# Side chain by side chain: a minibinder for a phycobilisome protein

The target is a phycobilisome protein from Cyanophyceae, or possibly one domain of it: MQAELNELLVQAENRYLQTEELLGFKSYAETLAQRLKIYEFLRDREVVIFQPIADQIQTQFPQEKQERLEQILQQWILIFRHSAMAMLLNDSKYLQERVIDWLLGLVQAHNSQAIDTQVYQLLNTRLNELLSPKALIFLQPFLEQVKTHLLEPGTQKSTR

The starting design is a 63-residue minibinder: SNAQLGGSPYGWARPGFFKLLAKRFMAVLPNHPIYEELKALVEEDDYEYEEEKFKKIIRKYFQ

Structure prediction before any mutation:
Amino acid sequence: MQAELNELLVQAENRYLQTEELLGFKSYAETLAQRLKIYEFLRDREVVIFQPIADQIQTQFPQEKQERLEQILQQWILIFRHSAMAMLLNDSKYLQERVIDWLLGLVQAHNSQAIDTQVYQLLNTRLNELLSPKALIFLQPFLEQVKTHLLEPGTQKSTR
Amino acid sequence: SNAQLGGSPYGWARPGFFKLLAKRFMAVLPNHPIYEELKALVEEDDYEYEEEKFKKIIRKYFQ
Repeated sequence: MQAELNELLVQAENRYLQTEELLGFKSYAETLAQRLKIYEFLRDREVVIFQPIADQIQTQFPQEKQERLEQILQQWILIFRHSAMAMLLNDSKYLQERVIDWLLGLVQAHNSQAIDTQVYQLLNTRLNELLSPKALIFLQPFLEQVKTHLLEPGTQKSTR
Repeated sequence: SNAQLGGSPYGWARPGFFKLLAKRFMAVLPNHPIYEELKALVEEDDYEYEEEKFKKIIRKYFQ
């Protein structure tokens, strides 16, 4: 009785797994199609996203040299681009290994954490203004990865 | 400074990025008919229209 019931439940789970696998592939492919649309949107709107950020950073840090602010913003544009690419791949290691790990040393050397924190906050504001909540779900894990690994104390890589 | 980030990408996706995406998709669903079309894309000798070809394949099976 119990062994026969267990086998029947395994067979039912296998049928549900085939159904779930088909639904999972369709959802994965539909997710990929959505990720592609979000990627293209971000690529096409980079200037619309970043021009207000640049304007506000200049106003908020008037004591800083223009060259320094431009360099920091260029770094954030690269973070933004790689976050979009990592979202398209659905791969946190792409963002971590290609961008975040390199930038940890630069943030410390530039003593730019206050500016970086403000750029991050402004970027999130722009993305919430331009993207639907559904679109943001795909990008948010990578934005959170940036916050956690680049901006928060005690998460920096140790030097060797 | 930009040359050191992520092994060199200065802009958006470099040639080969959509082939990488195709390989990842093939690994997840090796038994789906889309597999052979993605494999053909990956095996092409160049990267011309890589993104457009990838999107056309995806649209063929999903909308």

The site is mostly helical. The target's Leu32, Leu36, Met85, Leu88 and Leu89 offer a hydrophobic surface, with charged residues such as Glu40, Arg43, Asp91 and Arg98 alongside. The binder meets it with a loop carrying Trp12, with its first and third helices, and with the loops that follow them.

All structures and binding outcomes here come from computational prediction, and none has been measured. Each trial is compared with the parent sequence, meaning the best design up to that point.

## Helix 3 and the N-terminal loop

Introduce K55I and what you get is a predicted improvement in binding. On helix 3, the binder's Lys55 lies against the target's Leu36 and forms a salt bridge with its Glu40. Isoleucine gives up the charge but touches both residues, and the binder's Glu51 gains a hydrogen bond to target Tyr39. A branched hydrocarbon plausibly suits the surface around Leu36 better than a flexible, charged chain. K55I joins the parent sequence.

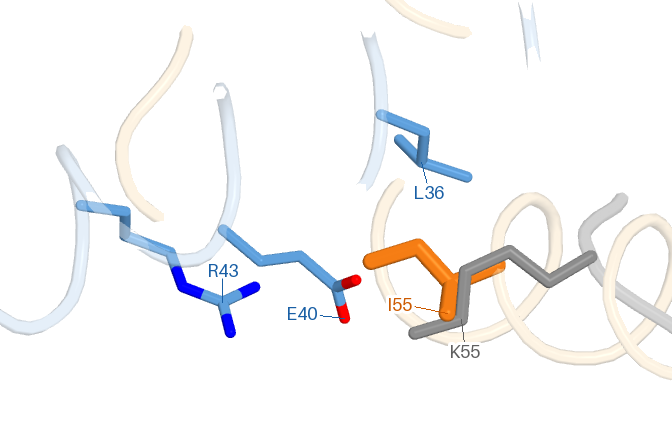
K55I, with the old side chain in gray, the new one in orange, and the target's Leu36, Glu40 and Arg43 in blue. Dashes in these pictures mark polar contacts in a single prediction; only those that persist from model to model count as bonds in the text.

The complex formed by the target and the binder bearing Q4I and I55L is likely looser than with the parent sequence. Binder position 4, previously free, reaches the target's Gln58 and Glu70, while the new Leu55 loses target Leu36 and the binder moves on the site. Either mutation could be responsible, and neither is kept.

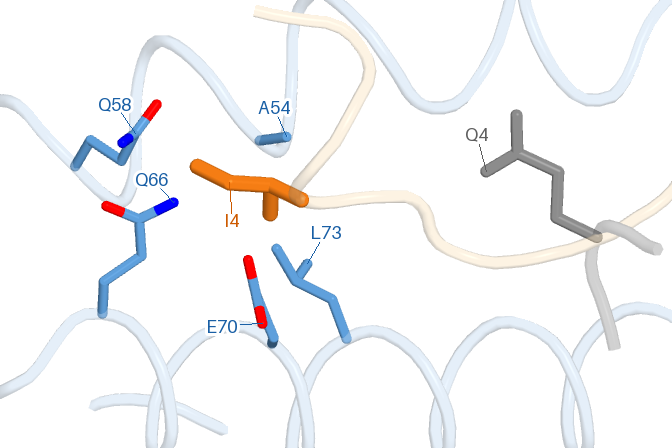
Q4I near the target's Gln58 and Glu70, with the old binder overlaid on the new pose.

When introduced into this binder, R14E has essentially no effect on predicted binding. The loop's Arg14 hydrogen-bonds to target His82 but sits near another positive charge, target Arg98. Glutamate turns that repulsion into a salt bridge and adds a hydrogen bond to target Tyr94. These attractive contacts do not explain the flat result, and the parent sequence stays.

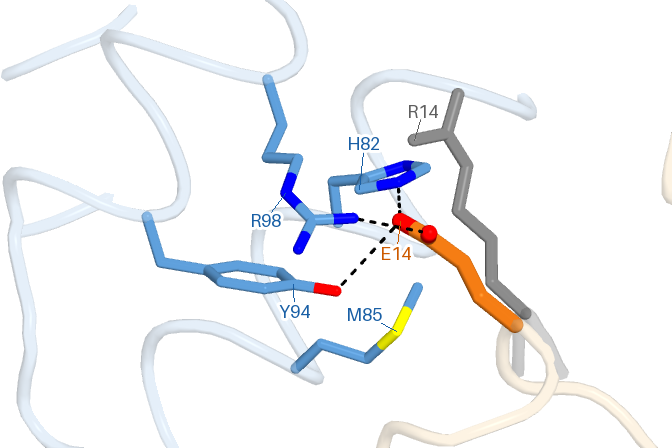
R14E among the target's His82, Met85, Tyr94 and Arg98.

## Helix 1 and its neighbors

Predicted binding, given F17Y and F62V, drops sharply. The binder's Phe17 nestles among the target's Met85, Leu88, Leu89 and Tyr94. Tyrosine hydrogen-bonds to target His82 and leaves both leucines, perhaps because its hydroxyl needs a polar partner. Near the binder's C-terminus, Val62 trades target Ala29 for Leu32 and Ala33. The cost cannot be divided between the two mutations, and both are dropped.

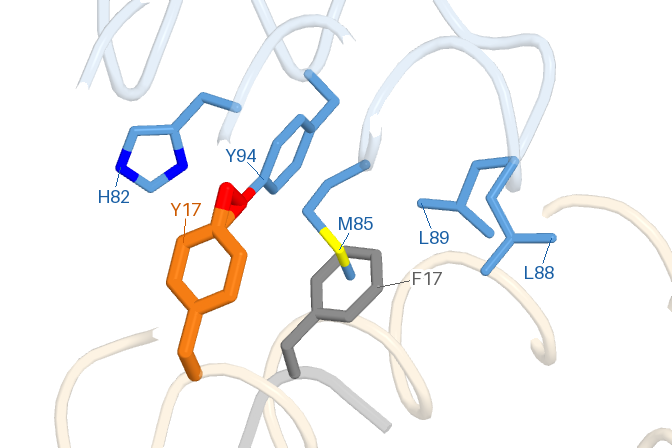
F17Y with the target's His82, Met85, Leu88, Leu89 and Tyr94.

The model suggests that L20H and F62H leave affinity lower than before. The binder's Leu20 rests on target Leu89 and Tyr94, whereas histidine only grazes Leu89. Binder position 62 slides from target Ala29 to Ala33. Both mutations make a hydrophobic contact more polar, though this trial cannot say which matters. Neither goes forward.

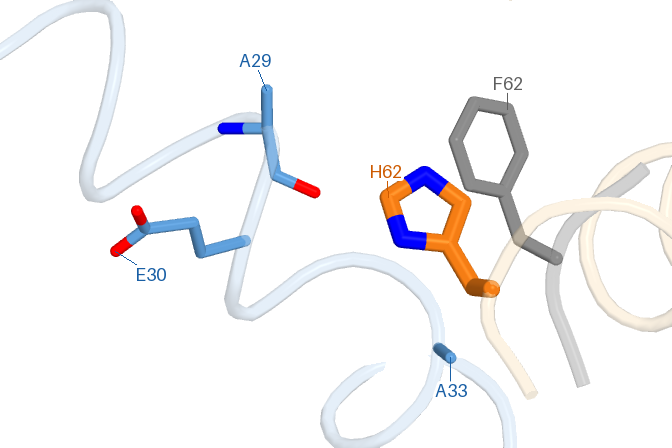
F62H beside the target's Ala29, Glu30 and Ala33.

If the binder undergoes R24E and I55L, its complex is expected to form much less readily. Arg24, on binder helix 1, leans on target Leu89 and pairs with target Asp91. Glutamate does neither, plausibly because the aspartate repels it. The binder's Leu55 keeps target Leu36 this time but loses Glu40, so it may share the blame. The pair is discarded.

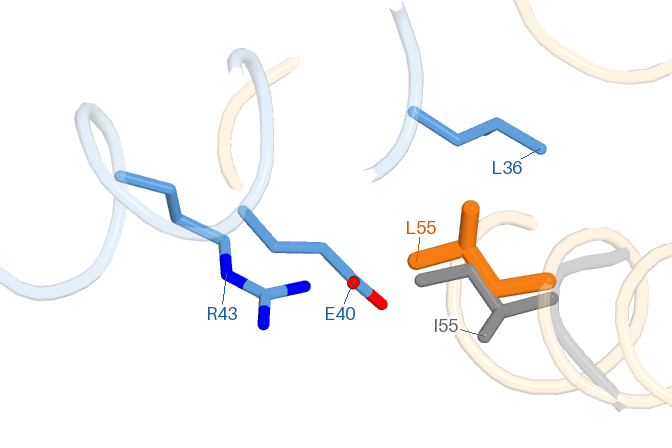
I55L with the target's Leu36, Glu40 and Arg43.

Introduce R24H, A27N and N31S and what you get is a decline in modelled binding. The binder's His24 touches target Tyr28 and hydrogen-bonds to the backbone of target Leu89, but the bridge to Asp91 is gone. Its Asn27 only brushes the target, and position 31 stays clear. The lost salt bridge is a likely cause, though not an isolated one, and the parent sequence stands.

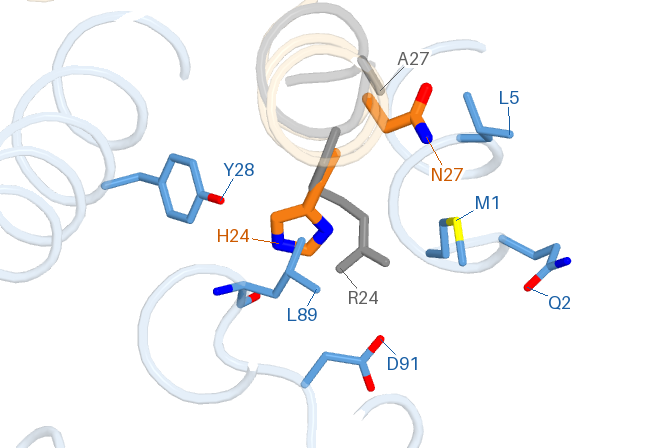
R24H and A27N near the target's Leu5, Tyr28, Leu89 and Asp91.

With F18W, E51K and F54G, the complex is likely looser than with the parent sequence. The binder's larger Trp18 adds target Leu36 to its contacts, but helix 3 gives up a good deal. Lys51 loses the glutamate's bonds to target Tyr39 and Arg43, and Gly54 has no ring to lay against Leu36. The binder adopts a different placement altogether, which obscures individual effects. All three mutations are left behind.

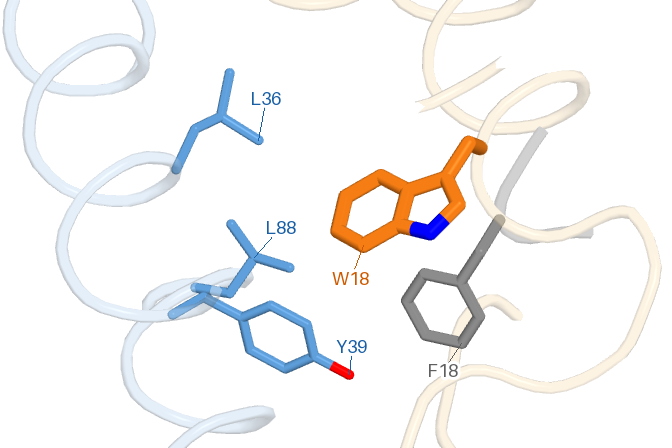
F18W with the target's Leu36, Tyr39 and Leu88, the old binder overlaid on the new pose.

When introduced together, L20D and P30K have little effect on predicted binding. The binder's Asp20 lets go of target Leu89 and Tyr94, while position 30 remains off the interface. A new contact between binder Val28 and target Phe25 may compensate, or Leu20 may simply contribute little. The latter would point toward F62H as the trouble in the earlier histidine pair. The parent sequence is unchanged.

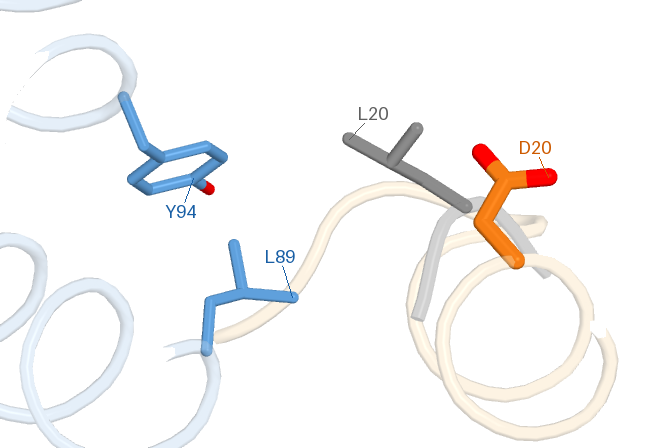
L20D beside the target's Leu89 and Tyr94.

Computed binding, given S1Q, R14T and A27S, stays about level. The binder's Thr14 loses the hydrogen bond to target His82 and only skims that area, while positions 1 and 27 have little or no contact before or after. Arg14 seems to offer little net benefit, perhaps because nearby target Arg98 offsets it. None of these is retained.

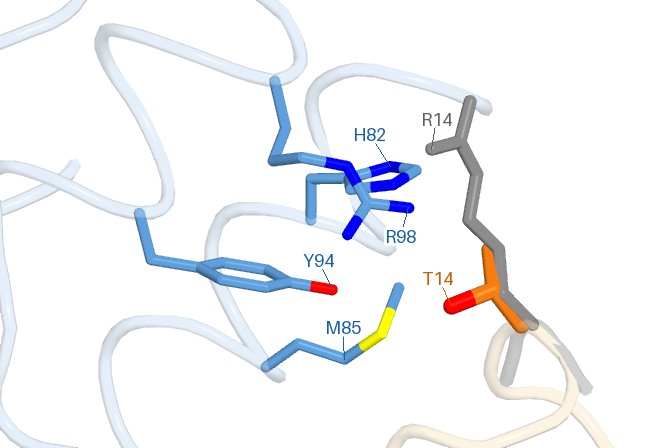
R14T with the target's His82, Met85, Tyr94 and Arg98.

The model suggests that R24Y leaves affinity far lower than before. Tyrosine still lies against target Leu89, but it cannot form the salt bridge with target Asp91, and the binder resettles. This mutation isolates position 24. Glutamate, histidine and tyrosine all lose the bridge and all appear in poorer designs, which suggests that the charge pair helps hold helix 1 in place. Arg24 stays.

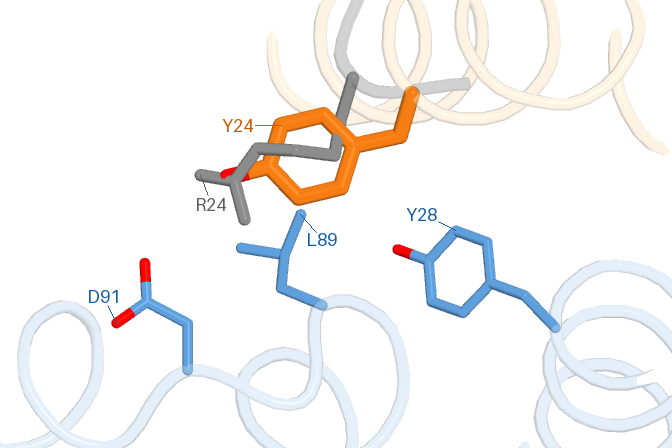
R24Y near the target's Tyr28, Leu89 and Asp91.

If the binder undergoes F25L, its complex is predicted to form about as readily. Leucine keeps the ring's contacts with target Tyr28 and Leu32 and gives up Ala29, so a smaller hydrophobic side chain appears adequate here. The backbone hydrogen bond from binder Ala13 to target Tyr39 also disappears without evident cost. With no gain, the mutation is not adopted.

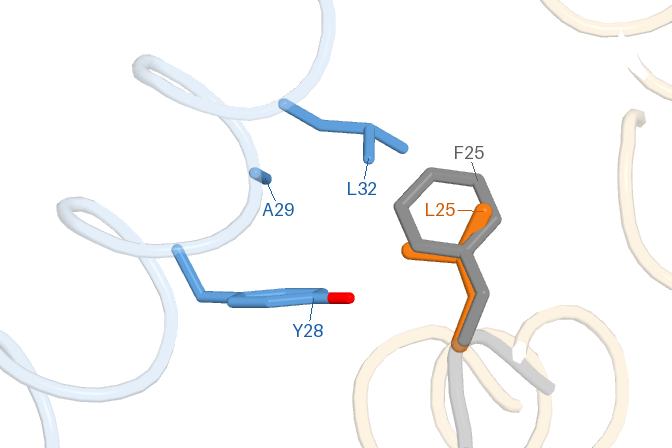
F25L against the target's Tyr28, Ala29 and Leu32.

## The tryptophan loop and the surface along the target's Phe25 to Leu36

Introduce W12Y and what you get is weaker predicted binding. The binder's Trp12 sits among the target's Tyr39, Leu42, Arg43, Glu46, Phe80, Arg81 and Ala84, and donates a hydrogen bond to Glu46. Tyrosine loses that bond and no longer reaches Leu42 or Phe80. Its single ring probably fills the pocket less well than the broad indole, and tryptophan remains.

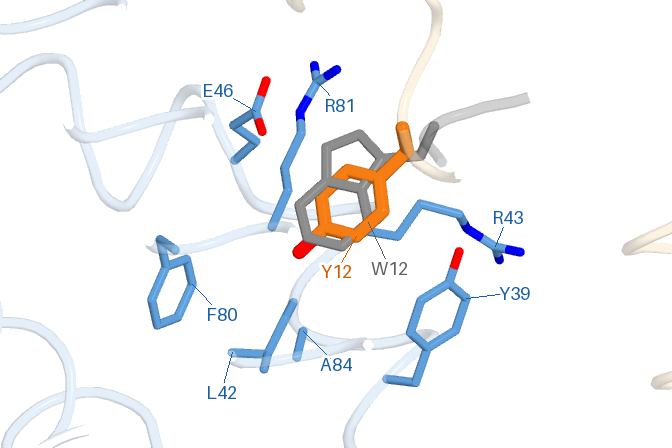
W12Y among the target's Tyr39, Leu42, Arg43, Glu46, Phe80, Arg81 and Ala84.

The complex formed by the target and the binder bearing V28M and I58F is likely tighter than with the parent sequence. On helix 3, Ile58 touches only target Leu36, whereas phenylalanine spreads over Leu32, Ala33 and Leu36. On helix 1, Met28 keeps target Tyr28 and exchanges target Met1 for Phe25. Fuller coverage of this hydrophobic stretch is a reasonable explanation, though the trial does not separate the mutations. Both enter the parent sequence.

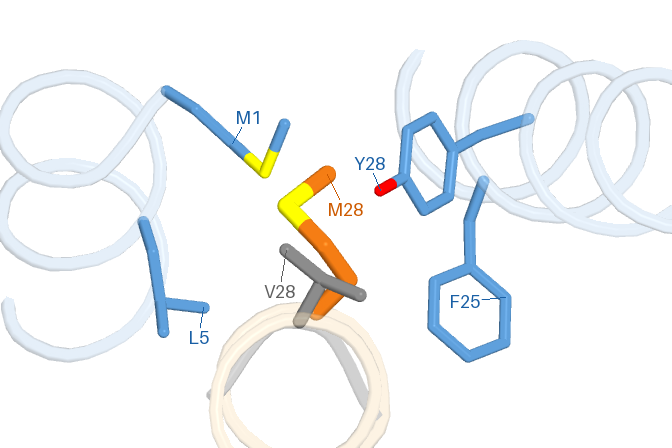
V28M with the target's Met1, Leu5, Phe25 and Tyr28.

When introduced into this updated binder, R14E again leaves predicted binding about the same. As before, glutamate pairs with target Arg98 and hydrogen-bonds to target His82 and Tyr94. Polar groups must shed water to meet, which may cancel the benefit of the new bonds. The parent sequence keeps its arginine.

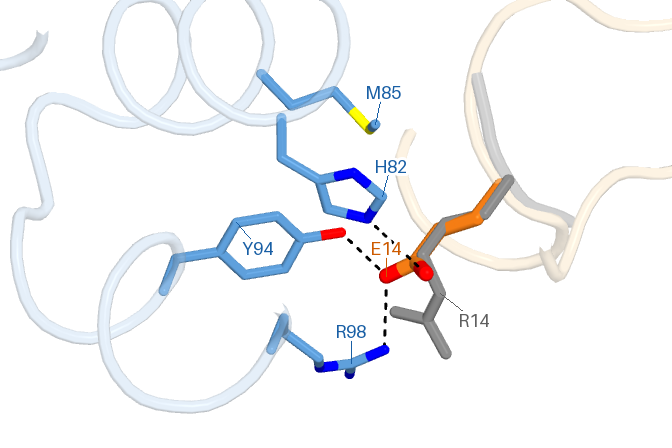
R14E beside the target's His82, Met85, Tyr94 and Arg98.

Modelled binding, given F17Y alone, drops. The hydroxyl now finds target Arg98, and once more the ring leaves target Leu88 and Leu89. In both trials with Tyr17, a hydrogen bond arrives as the same hydrophobic contacts go, apparently a poor exchange. The binder keeps Phe17.

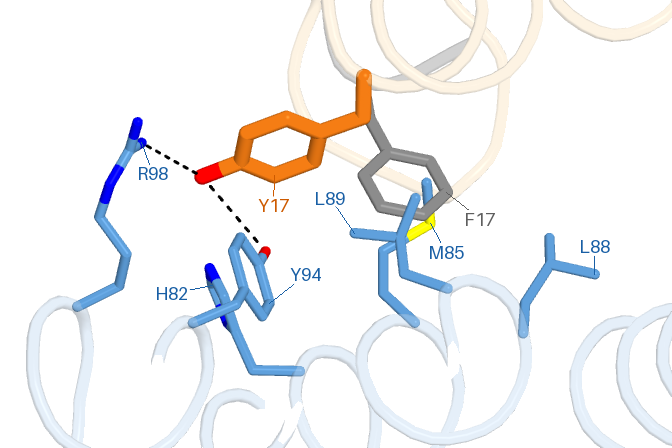
F17Y with the target's Met85, Leu88, Leu89, Tyr94 and Arg98.

The model suggests that W12Q, R24H and H32V leave affinity much lower than before. The binder's Gln12 makes no lasting contact with the tryptophan pocket, His24 lacks the bridge to target Asp91, and Val32 loses the histidine's contact with target Phe25. The result fits the single mutations at positions 12 and 24, although each share is unknown. The set is rejected.

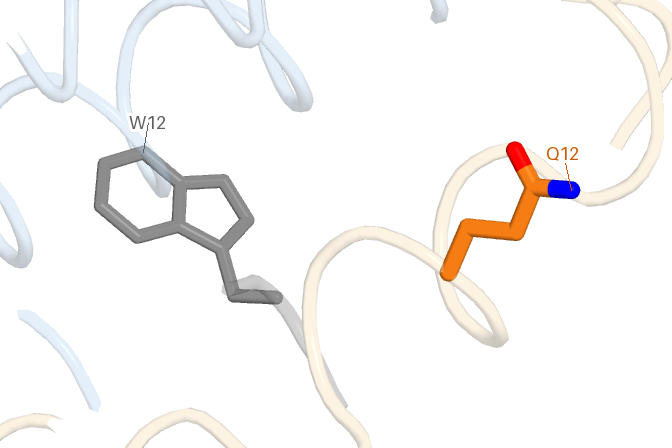
W12Q, with the old binder overlaid on the new pose and no target residue near enough to draw.

If the binder undergoes R14E, M28V and L29Y, its complex is expected to form more readily. In the loop after helix 1, Leu29 touches only target Phe25. Tyrosine keeps that contact, hydrogen-bonds to the same residue's backbone and reaches target Tyr28. Binder position 28, back to valine, leaves the interface, and Glu14 makes its familiar bridge to target Arg98. Since R14E alone is neutral in both earlier trials, Tyr29 is a tempting explanation, but no variant isolates it. All three are carried forward.

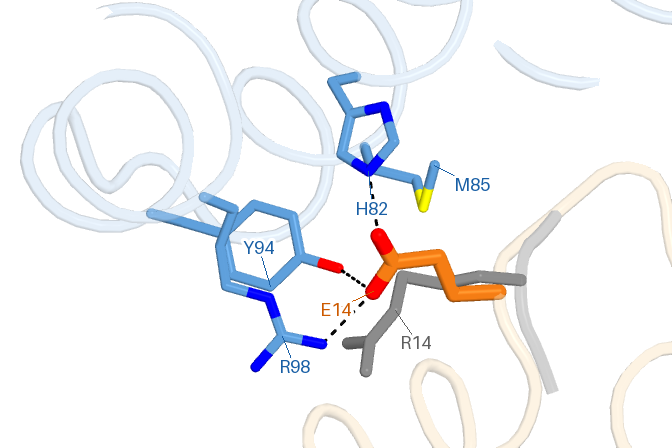
R14E surrounded by the target's His82, Met85, Tyr94 and Arg98.

## The whole interface

The best design of the series is: SNAQLGGSPYGWAEPGFFKLLAKRFMAVYPNHPIYEELKALVEEDDYEYEEEKFIKIFRKYFQ

It differs from the start by R14E, L29Y, K55I and I58F. It is predicted to bind far better, and its interface is modelled with confidence.

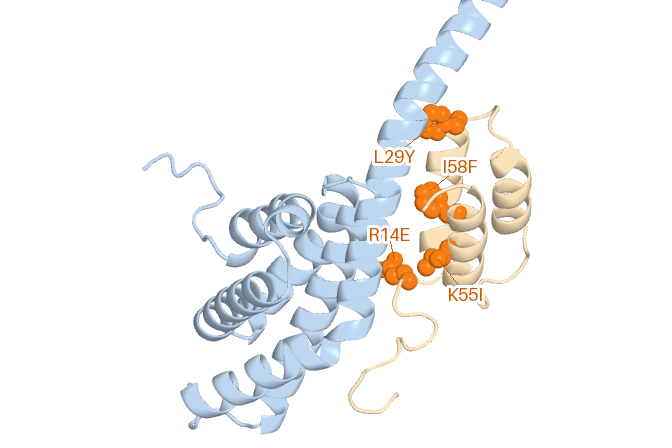
The final complex, with the target in pale blue, the binder in pale orange, and side chains that differ from the start as orange spheres.

The predictions most clearly favor three binder residues: tryptophan at 12 to fill the pocket by target Glu46, phenylalanine at 17 against target Leu88 and Leu89, and arginine at 24 to pair with target Asp91. They also favor hydrophobic cover around target Leu32 and Leu36, with direct support for the binder's Ile55. Its Phe58 and Tyr29 look useful too, though only on the evidence of combined mutations.

Binder position 14 accepts arginine, glutamate or threonine, position 25 accepts leucine, and position 20 seems tolerant. The predictions disfavor a smaller side chain at 12, a hydroxyl at 17 and loss of the positive charge at 24. Less certainly, they argue against leucine at 55 and against replacing the binder's Glu51, Phe54 or Phe62. On this surface, an added hydrogen bond or salt bridge is not enough by itself to improve predicted binding, least of all when hydrophobic contact is lost in exchange.